The target was a Crp/Fnr family transcriptional regulator from a Hyphomicrobiaceae bacterium, with the sequence: MNSNTQARFDILTYAAARHLPRITIGAGDKLFLKGETADAMYVVVSGTIEVLMFGRILERVGRGGIVGEMALIDGDARCAAALTECDTEVIAIARDTFLDMVREEPKLALAVLHVMAQRLRAATKAAASARHDCDHMEKS

The starting design was a helical minibinder of 63 residues: SSADELYEKILKIAEESLESAEKMNPDEAIEVLKEFMKLKVKFFKMLDKEIDEDEEEEEEEEE

The predicted pose of the binder on its target:
């Protein structure tokens, strides 16, 4: 058994063991929209959630991934839309529940931080690619 | 660039937190997350500003 797997902390298994609320969303529906007030985040149990920003799919989030972590930040509304690509099931984690989970297992905070850092790098690359469309402007 | 500098700062926070995981109490872990969230908000604001300032992208004045 290799115990040294990076980001091996399994958020989904941990959250599932707590018997938290599960939400089922049909294909082509919304988990949340940009601008909505939120105080929860979600872990994907099954299916796929598309995160949209600027009219584009920024990323697809499958089993074990998180969305809506912004609910842990003071005062901001949702900055993106989250839509289902297929029938999807998620576990809802309210702010206070998340804080309790971190108190029991601080590695949860580190796992979430790591995922968010990777997401920010992806967003940086997407923005740079949009700016590189200047090549098309020069030809046109 | 500012976005690259912010990303590297975020990675450094994550690495330092991982190295301190056995010594980190829950309140410290929550504060790291809060600081990261502030950087995330600042990052998205910079990204929106750069997109809005995409000059010459559109010849307004209805050409």
């Amino acid at each position: 058994m290799n115990s040294n797997t990076q980001a091996r902390f399994d958020i989904l298994t941990y959250a599932a063991a707590r018997h938290l609320p599960r939400i089922t969303i049909g294909a082509g529906d919304k988990l949340f929209l940009k601008g909505e007030t939120a105080d929860a985040m979600y872990v994907v149990v099954s299916g796929t959630i598309e995160v949209l920003m600027f009219g584009r799919i920024l990323e697809r989030v499958g089993r074990g991934g998180i969305v809506g972590e912004m609910a842990l930040i003071d005062g901001d509304a949702r900055c993106a839309a989250a839509l289902t690509e297929c029938d999807t099931e998620v576990i809802a984690i309210a702010r206070d529940t998340f804080l309790d989970m971190v108190r029991e297992e601080p590695k949860l905070a580190l796992a979430v931080l790591h995922v968010m850092a990777q997401r920010l790098r992806a967003a940086t690359k997407a923005a740079a690619s949009a700016r590189h469309d200047c090549d098309h402007m020069e030809k046109s | 660039s500012s976005a690259d500098e912010l990303y590297e700062k975020i990675l450094k926070i994550a690495e330092e937190s991982l190295e301190s995981a056995e010594k980190m109490n829950p309140d410290e872990a929550i504060e790291v997350l809060k600081e990261f969230m502030k950087l995330k908000v600042k990052f998205f604001k910079m990204l929106d500003k750069e997109i809005d300032e995409d000059e010459e992208e559109e010849e307004e004045e209805e050409e």

The site was largely helical. It included the target stretch from Pro106 to Cys134, nearby nonpolar residues such as Met53, Phe54, Met70 and Ile73, and several charged side chains. All structures and effects described here were computed, and none was measured experimentally. Mutations always refer to the binder, and each candidate was built on the working design, the best obtained up to that point.

The first candidate carried p.Val41Ser in helix 2. The contacts of Val41 were unknown, because the starting design could not be placed reliably on the target. The variant was predicted to bind about as well as the working design, likewise lacked a dependable placement, and was set aside.

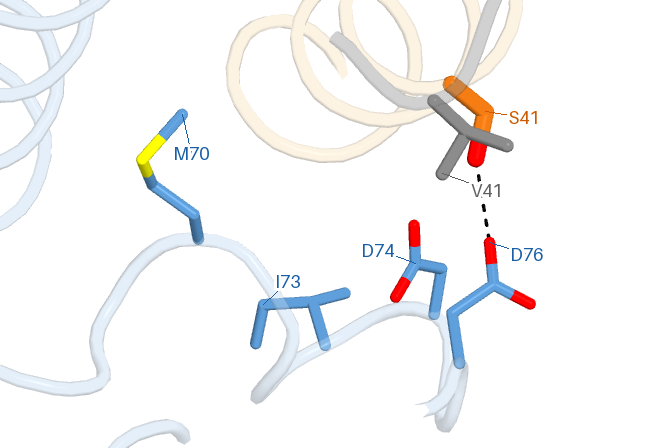
The p.Val41Ser mutation, with the old side chain in gray, the new one in orange, and target Met70, Ile73, Asp74 and Asp76 in blue. Here and below, any dashes link polar atoms that lie close in one sampled model; the discussion ignores those that don't recur across predictions.

With p.Ala14Leu/p.Glu57Gln in place, one mutation in each helix, the target was engaged in the model about as well as before. The binding mode remained uncertain, and neither change was kept.

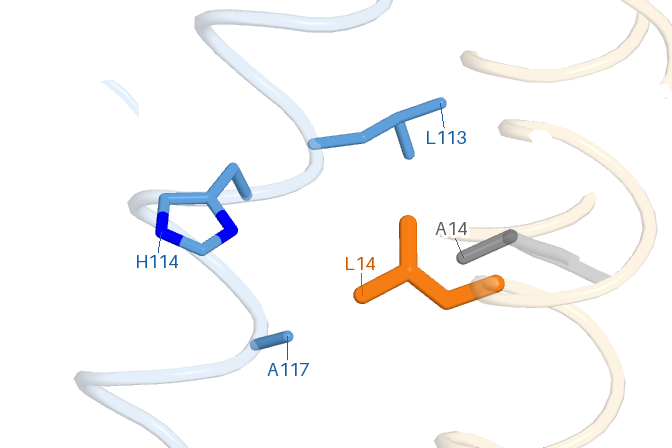
The p.Ala14Leu mutation with target Leu113, His114 and Ala117.

According to the prediction, p.Pro26Asn in helix 2 made the binder worse at holding the target. No reliable contacts were available to explain this, and the proline stayed.

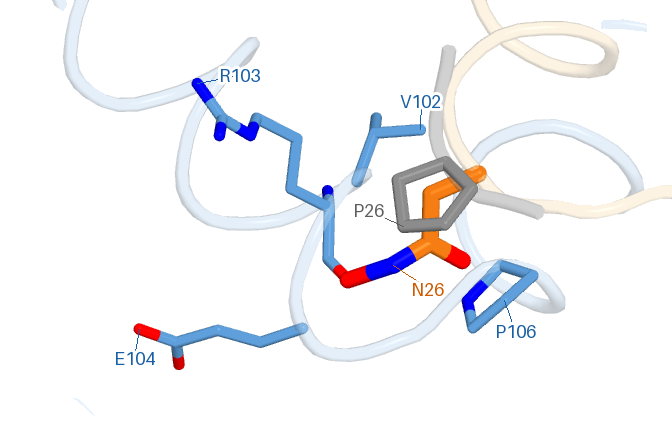
The p.Pro26Asn mutation with target Val102, Arg103, Glu104 and Pro106.

A candidate carrying p.Ala14Tyr in helix 1 outperformed the working design in predicted binding and replaced it. The complex now had a credible arrangement, in which Tyr14 lay against target Leu113 and His114 and hydrogen-bonded to the histidine. A ring with a polar tip plausibly supplied an anchor that neither alanine nor leucine could offer.

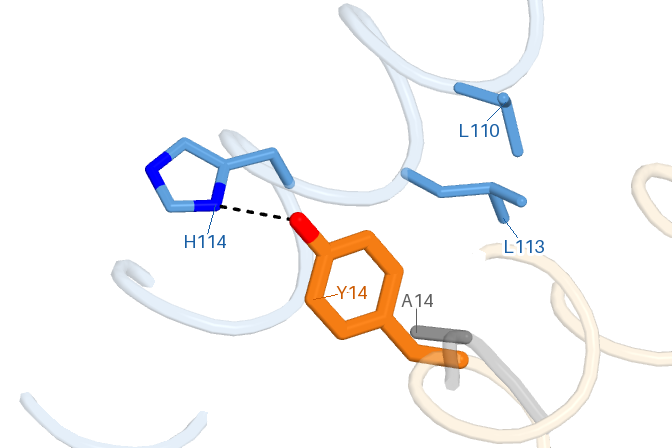
The p.Ala14Tyr mutation with target Leu110, Leu113 and His114.

The pair p.Ala29Leu/p.Phe44Leu changed two helix 2 residues: Ala29 touched target Pro106, and Phe44 touched target Met53, Met70, Cys79, Leu120 and Ala123. It appeared to improve modelled binding and was retained. Leu29 added target Ala109, whereas Leu44 kept only Met53. Elsewhere, binder Tyr14 and Val32 gained target Ala117 and Leu113, while binder Pro26 and Leu47 lost target Pro106 and Ala123, respectively. The binder may have settled differently, but neither mutation could be credited alone.

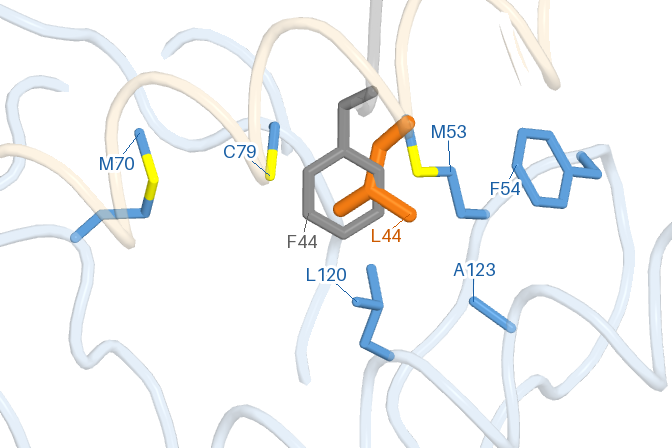
The p.Phe44Leu mutation with target Met53, Met70, Cys79, Leu120 and Ala123.

The binder was next altered by p.Leu29Met/p.Leu47Ile, at leucines resting on target Pro106 and Ala109 and on target Phe54 and Ala127, respectively. Its predicted grip was essentially unchanged, and both leucines stayed. Met29 exchanged Pro106 for target Leu110 and Ile47 kept only Phe54, suggesting some tolerance for nonpolar side chains of similar size.

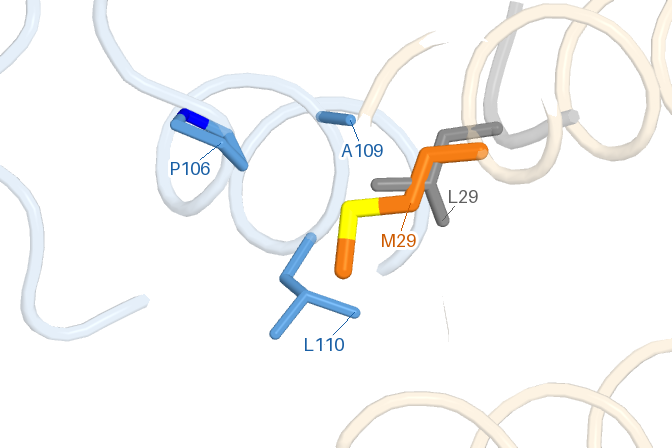
The p.Leu29Met mutation with target Pro106, Ala109 and Leu110.

In helix 1, p.Leu18Trp replaced a residue that only grazed target Leu110. The variant was expected to bind about as avidly as the working design and was not adopted. Tryptophan reached target Gln6, Ala7, Leu110 and His114, so broader contact did not by itself bring an advantage.

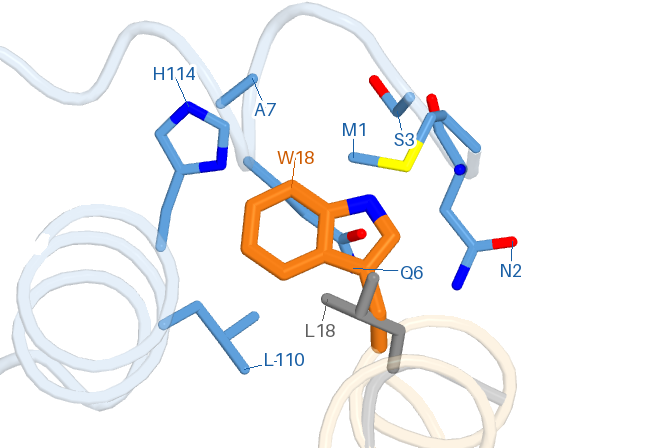
The p.Leu18Trp mutation with target Gln6, Ala7, Leu110 and His114.

The pair p.Phe36Ala/p.Leu44Phe removed a helix 2 ring lying on target Leu113, Met116 and Ala117, and restored one where leucine touched target Met53. With it in place, modelled engagement was worse, and it was discarded. Ala36 scarcely reached Leu113 and Met116, although Phe44 recovered target Met70, Cys79 and Ala123. Lost packing at position 36 was a plausible cause, but the returning phenylalanine may also have contributed.

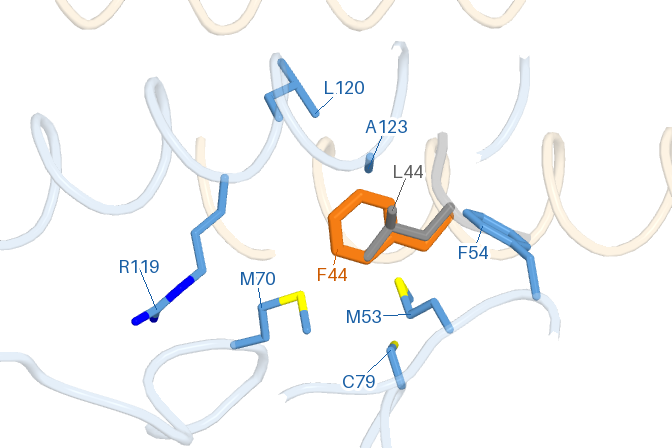
The p.Leu44Phe mutation with target Met53, Met70, Cys79 and Ala123.

The mutation p.Tyr14Phe removed the hydroxyl from a residue that contacted target Leu113, His114 and Ala117. According to the prediction, the binder held the target less well, so tyrosine was kept. Phe14 preserved the Leu113 and Ala117 contacts but lost both the packing and the hydrogen bond with His114, which implicated the hydroxyl in the benefit of tyrosine.

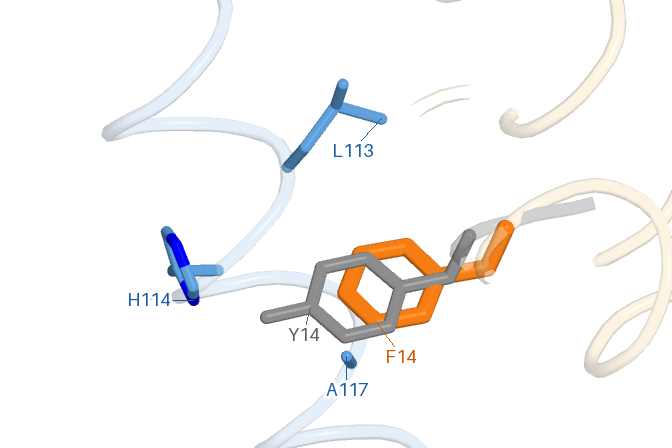
The p.Tyr14Phe mutation with target Leu113, His114 and Ala117.

In p.Leu33Ile/p.Leu44Asn, the first leucine had been nested among target Phe98, Ala109, Val112 and Leu113, and the second had touched target Met53. This candidate fell far below the working design in computed binding and was rejected. Ile33 gained target Ile73 but lost Phe98 and Val112, and Asn44 had no lasting partner. Branching near the backbone at one position and polarity at the other may each have suited this nonpolar surface poorly.

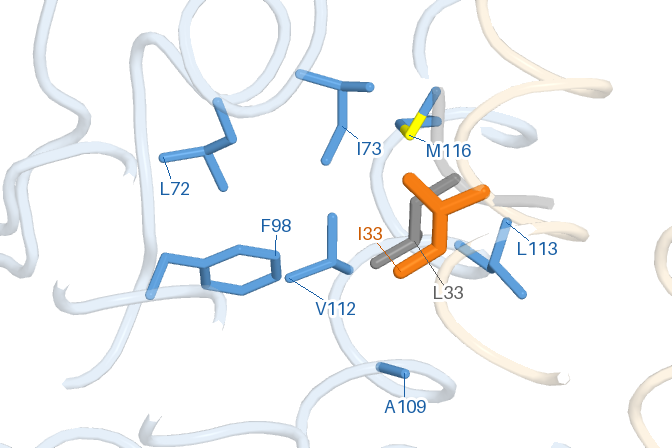
The p.Leu33Ile mutation with target Ile73, Phe98, Ala109, Val112 and Leu113.

The helix 2 pair p.Met37Ala/p.Asp48Glu shortened a residue touching target Met70, Ile73 and Met116, and lengthened one that met target Phe54 and formed a salt bridge with target Lys34. It appeared to improve predicted binding and was carried forward. Ala37 kept only Ile73, Glu48 preserved both interactions, and binder Lys40 gained target Leu120. Relief of crowding or a more comfortable reach for the salt bridge could have been responsible.

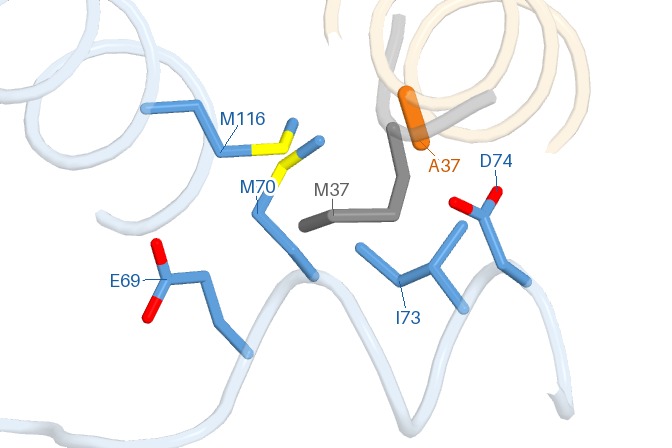
The p.Met37Ala mutation with target Met70, Ile73, Asp74 and Met116.

The binder was then altered by p.Tyr14Asp/p.Asp54Phe, at the tyrosine bonded to target His114 and a helix 2 aspartate paired with target Arg131. Its modelled grip was loosened, and the pair was dropped. Asp14 still touched target Leu113 and Ala117 but not His114, while Phe54 made no stable contact. Either missing polar interaction might have explained the decline.

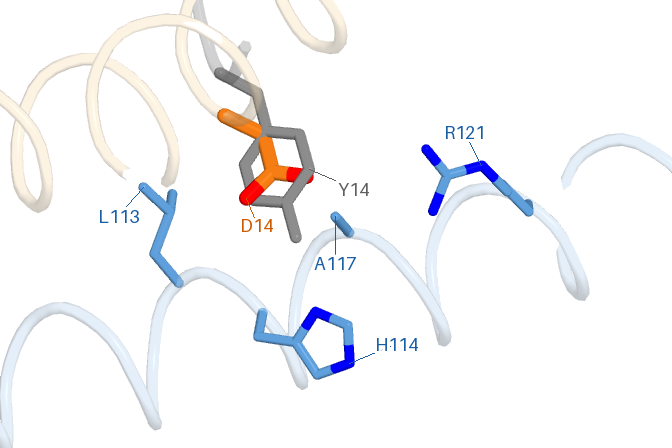
The p.Tyr14Asp mutation with target Leu113, His114, Ala117 and Arg121.

In p.Val41Ser/p.Glu59Ile, the valine had brushed target Met70 and Asp74, and the glutamate, near the end of helix 2, had no regular partner. The variant was predicted to bind more avidly and became the working design. Ser41 lightly touched the same residues and target Asp76, and Ile59 remained unengaged, so local contacts explained little. The effect may have been indirect, since binder Leu11 gained target Leu120 and binder Leu44 gained Met70.

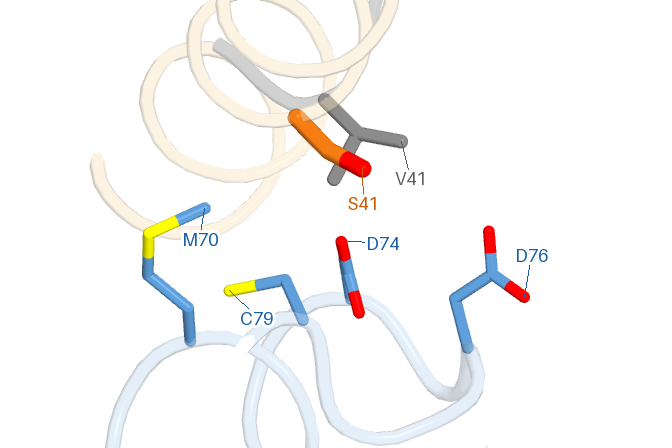
The p.Val41Ser mutation with target Met70, Asp74, Asp76 and Cys79.

With p.Leu47Tyr replacing the leucine that lay on target Phe54 and Ala127, predicted engagement was far worse, and leucine was retained. Tyr47 kept only Ala127, and binder Leu11, Leu44 and Ile51 lost target Leu120, Met70 and Arg131, respectively. These scattered losses suggested that the ring was too bulky for the helices to seat as before.

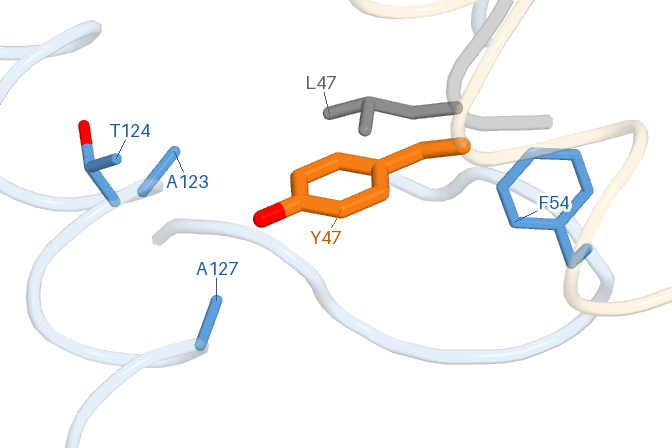
The p.Leu47Tyr mutation with target Phe54, Ala123, Thr124 and Ala127.

The pair p.Leu47Phe/p.Ile51Thr changed the same leucine and, one turn along, an isoleucine touching target Phe54, Ala127 and Arg131. According to the prediction, it made the binder much worse at holding the target, and it was rejected. Phe47 kept the partners of leucine, but Thr51 disengaged and binder Asp54 lost its salt bridge to Arg131. Binder Leu11 again left target Leu120, so bulk at position 47 may have compounded the loss of nonpolar surface at 51.

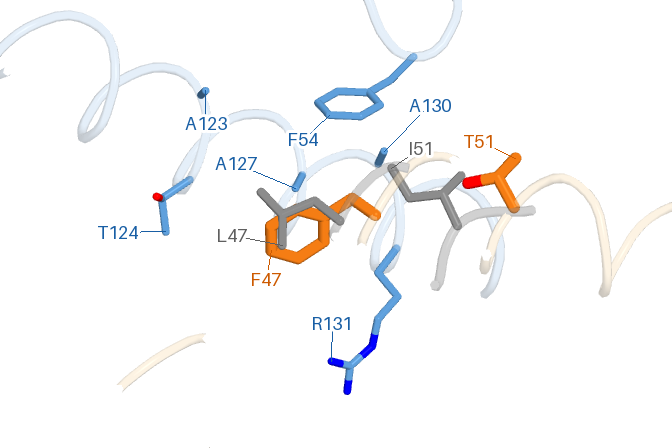
The p.Leu47Phe/p.Ile51Thr mutations with target Phe54, Ala127, Ala130 and Arg131.

Another candidate carried p.Ile10Val/p.Ala21Ile, at helix 1 residues facing target Leu120 and Leu110, respectively. It greatly underperformed the working design in modelled binding and was discarded. Both positions kept their partners, while binder Val32 lost target Leu113 and binder Lys40 gained target Met116. These modest changes did not explain so large a decline.

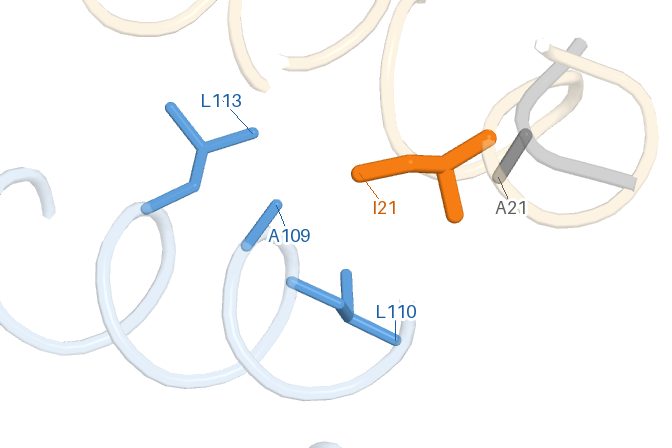
The p.Ala21Ile mutation with target Ala109, Leu110 and Leu113.

The pair p.Leu29Phe/p.Ala37Arg enlarged the leucine on target Pro106 and Ala109 and the alanine then lying on target Ile73 and Asp74. It appeared to impair predicted binding severely and was not kept. Phe29 added target Leu110, while Arg37 moved to target Met70 without pairing with Asp74. Binder Leu44 lost Met70, and binder Lys45 lost its salt bridge to target Asp76. Crowding by arginine was a reasonable inference, although its effect was not isolated.

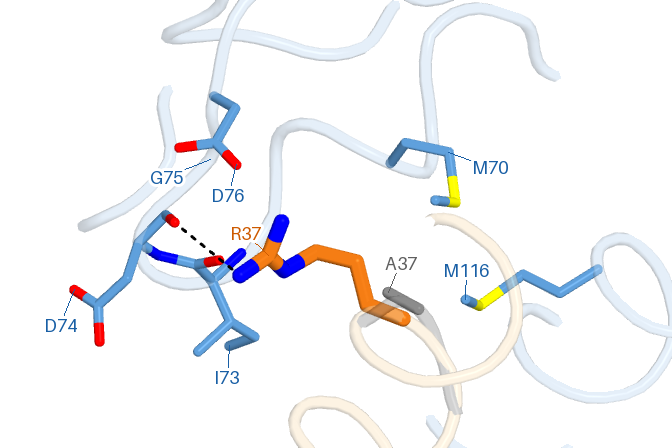
The p.Ala37Arg mutation with target Met70, Ile73, Asp74 and Asp76.

The binder was also altered by p.Leu18Val/p.Asp27Glu/p.Phe43His/p.Ile51Leu. Beforehand, Leu18 had no persistent contact, Asp27 paired with target Arg103, Phe43 touched target Leu120, and Ile51 met target Phe54, Ala127 and Arg131. The computed grip was tightened, and all four mutations were adopted. Val18 grazed target Leu110, Glu27 and His43 preserved the earlier interactions, and Leu51 added target Ala130. Binder Tyr7 gained target Arg121 and Thr124, while binder Lys40 exchanged a hydrogen bond to the backbone of target Met116 for packing against that residue. Fuller packing along this target helix may have helped, but no single mutation could be credited.

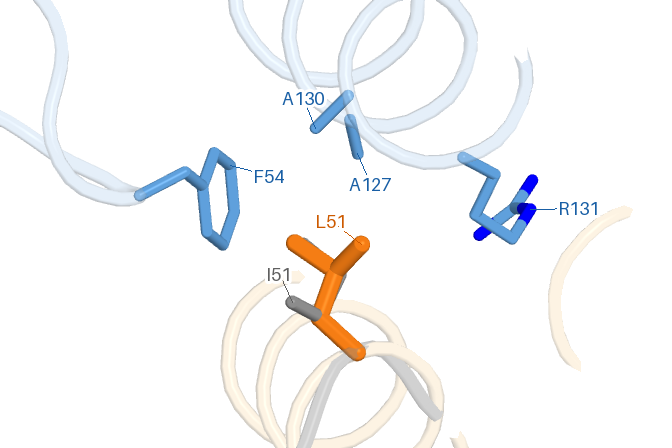
The p.Ile51Leu mutation with target Phe54, Ala127, Ala130 and Arg131.

In helix 2, p.Lys38His replaced a lysine in marginal contact with target Asp74. The variant was expected to bind about as well as the working design and was not adopted. His38 hydrogen-bonded to Asp74 and binder Glu58 reached target Cys134, but the new bond perhaps did little more than replace one to water.

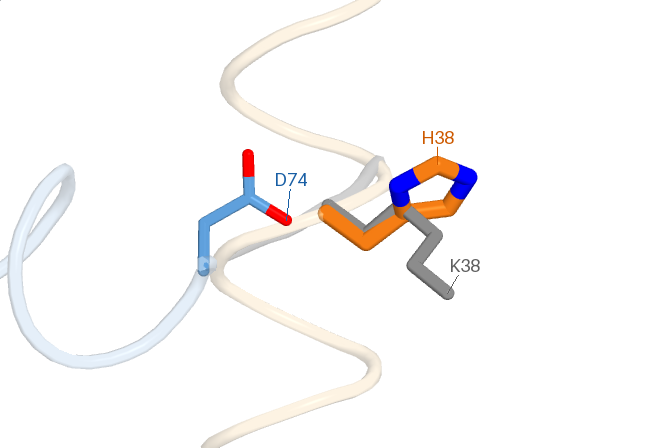
The p.Lys38His mutation with target Asp74.

The best design overall therefore carried p.Ala14Tyr/p.Leu18Val/p.Asp27Glu/p.Ala29Leu/p.Met37Ala/p.Val41Ser/p.Phe43His/p.Phe44Leu/p.Asp48Glu/p.Ile51Leu/p.Glu59Ile. It had a confidently modelled interface and was predicted to bind far better than the starting design. Its sequence was: SSADELYEKILKIYEESVESAEKMNPEELIEVLKEFAKLKSKHLKMLEKELDEDEEEEIEEEE

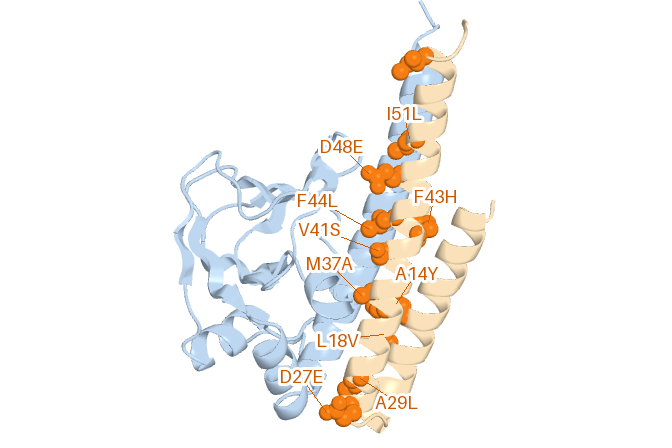
The final complex, with the target in pale blue, the binder in pale orange, and side chains that differ from the start as orange spheres.

Taken together, the predictions favored a mainly nonpolar binder face with tyrosine at position 14, whose ring lay on target Leu113 and Ala117 and whose hydroxyl bonded to target His114. This preference rested on single mutations, as did that for leucine over tyrosine at position 47, beside target Phe54 and Ala127. Combined mutations suggested, less certainly, leucine at binder positions 29, 33, 44 and 51, phenylalanine at 36, a small residue at 37 opposite target Ile73, and retention of binder Ile10 and Ala21. Around this core, binder Glu27, Lys45, Glu48 and Glu50 complemented the charges of target Arg103, Asp76, Lys34 and Arg131, respectively. The predictions disfavored designs that gave up the bond to target His114, placed an aromatic ring at binder position 47 or arginine at 37, or made 44 or 51 polar. Additional contacts at binder positions 18 and 38 brought no predicted gain on their own.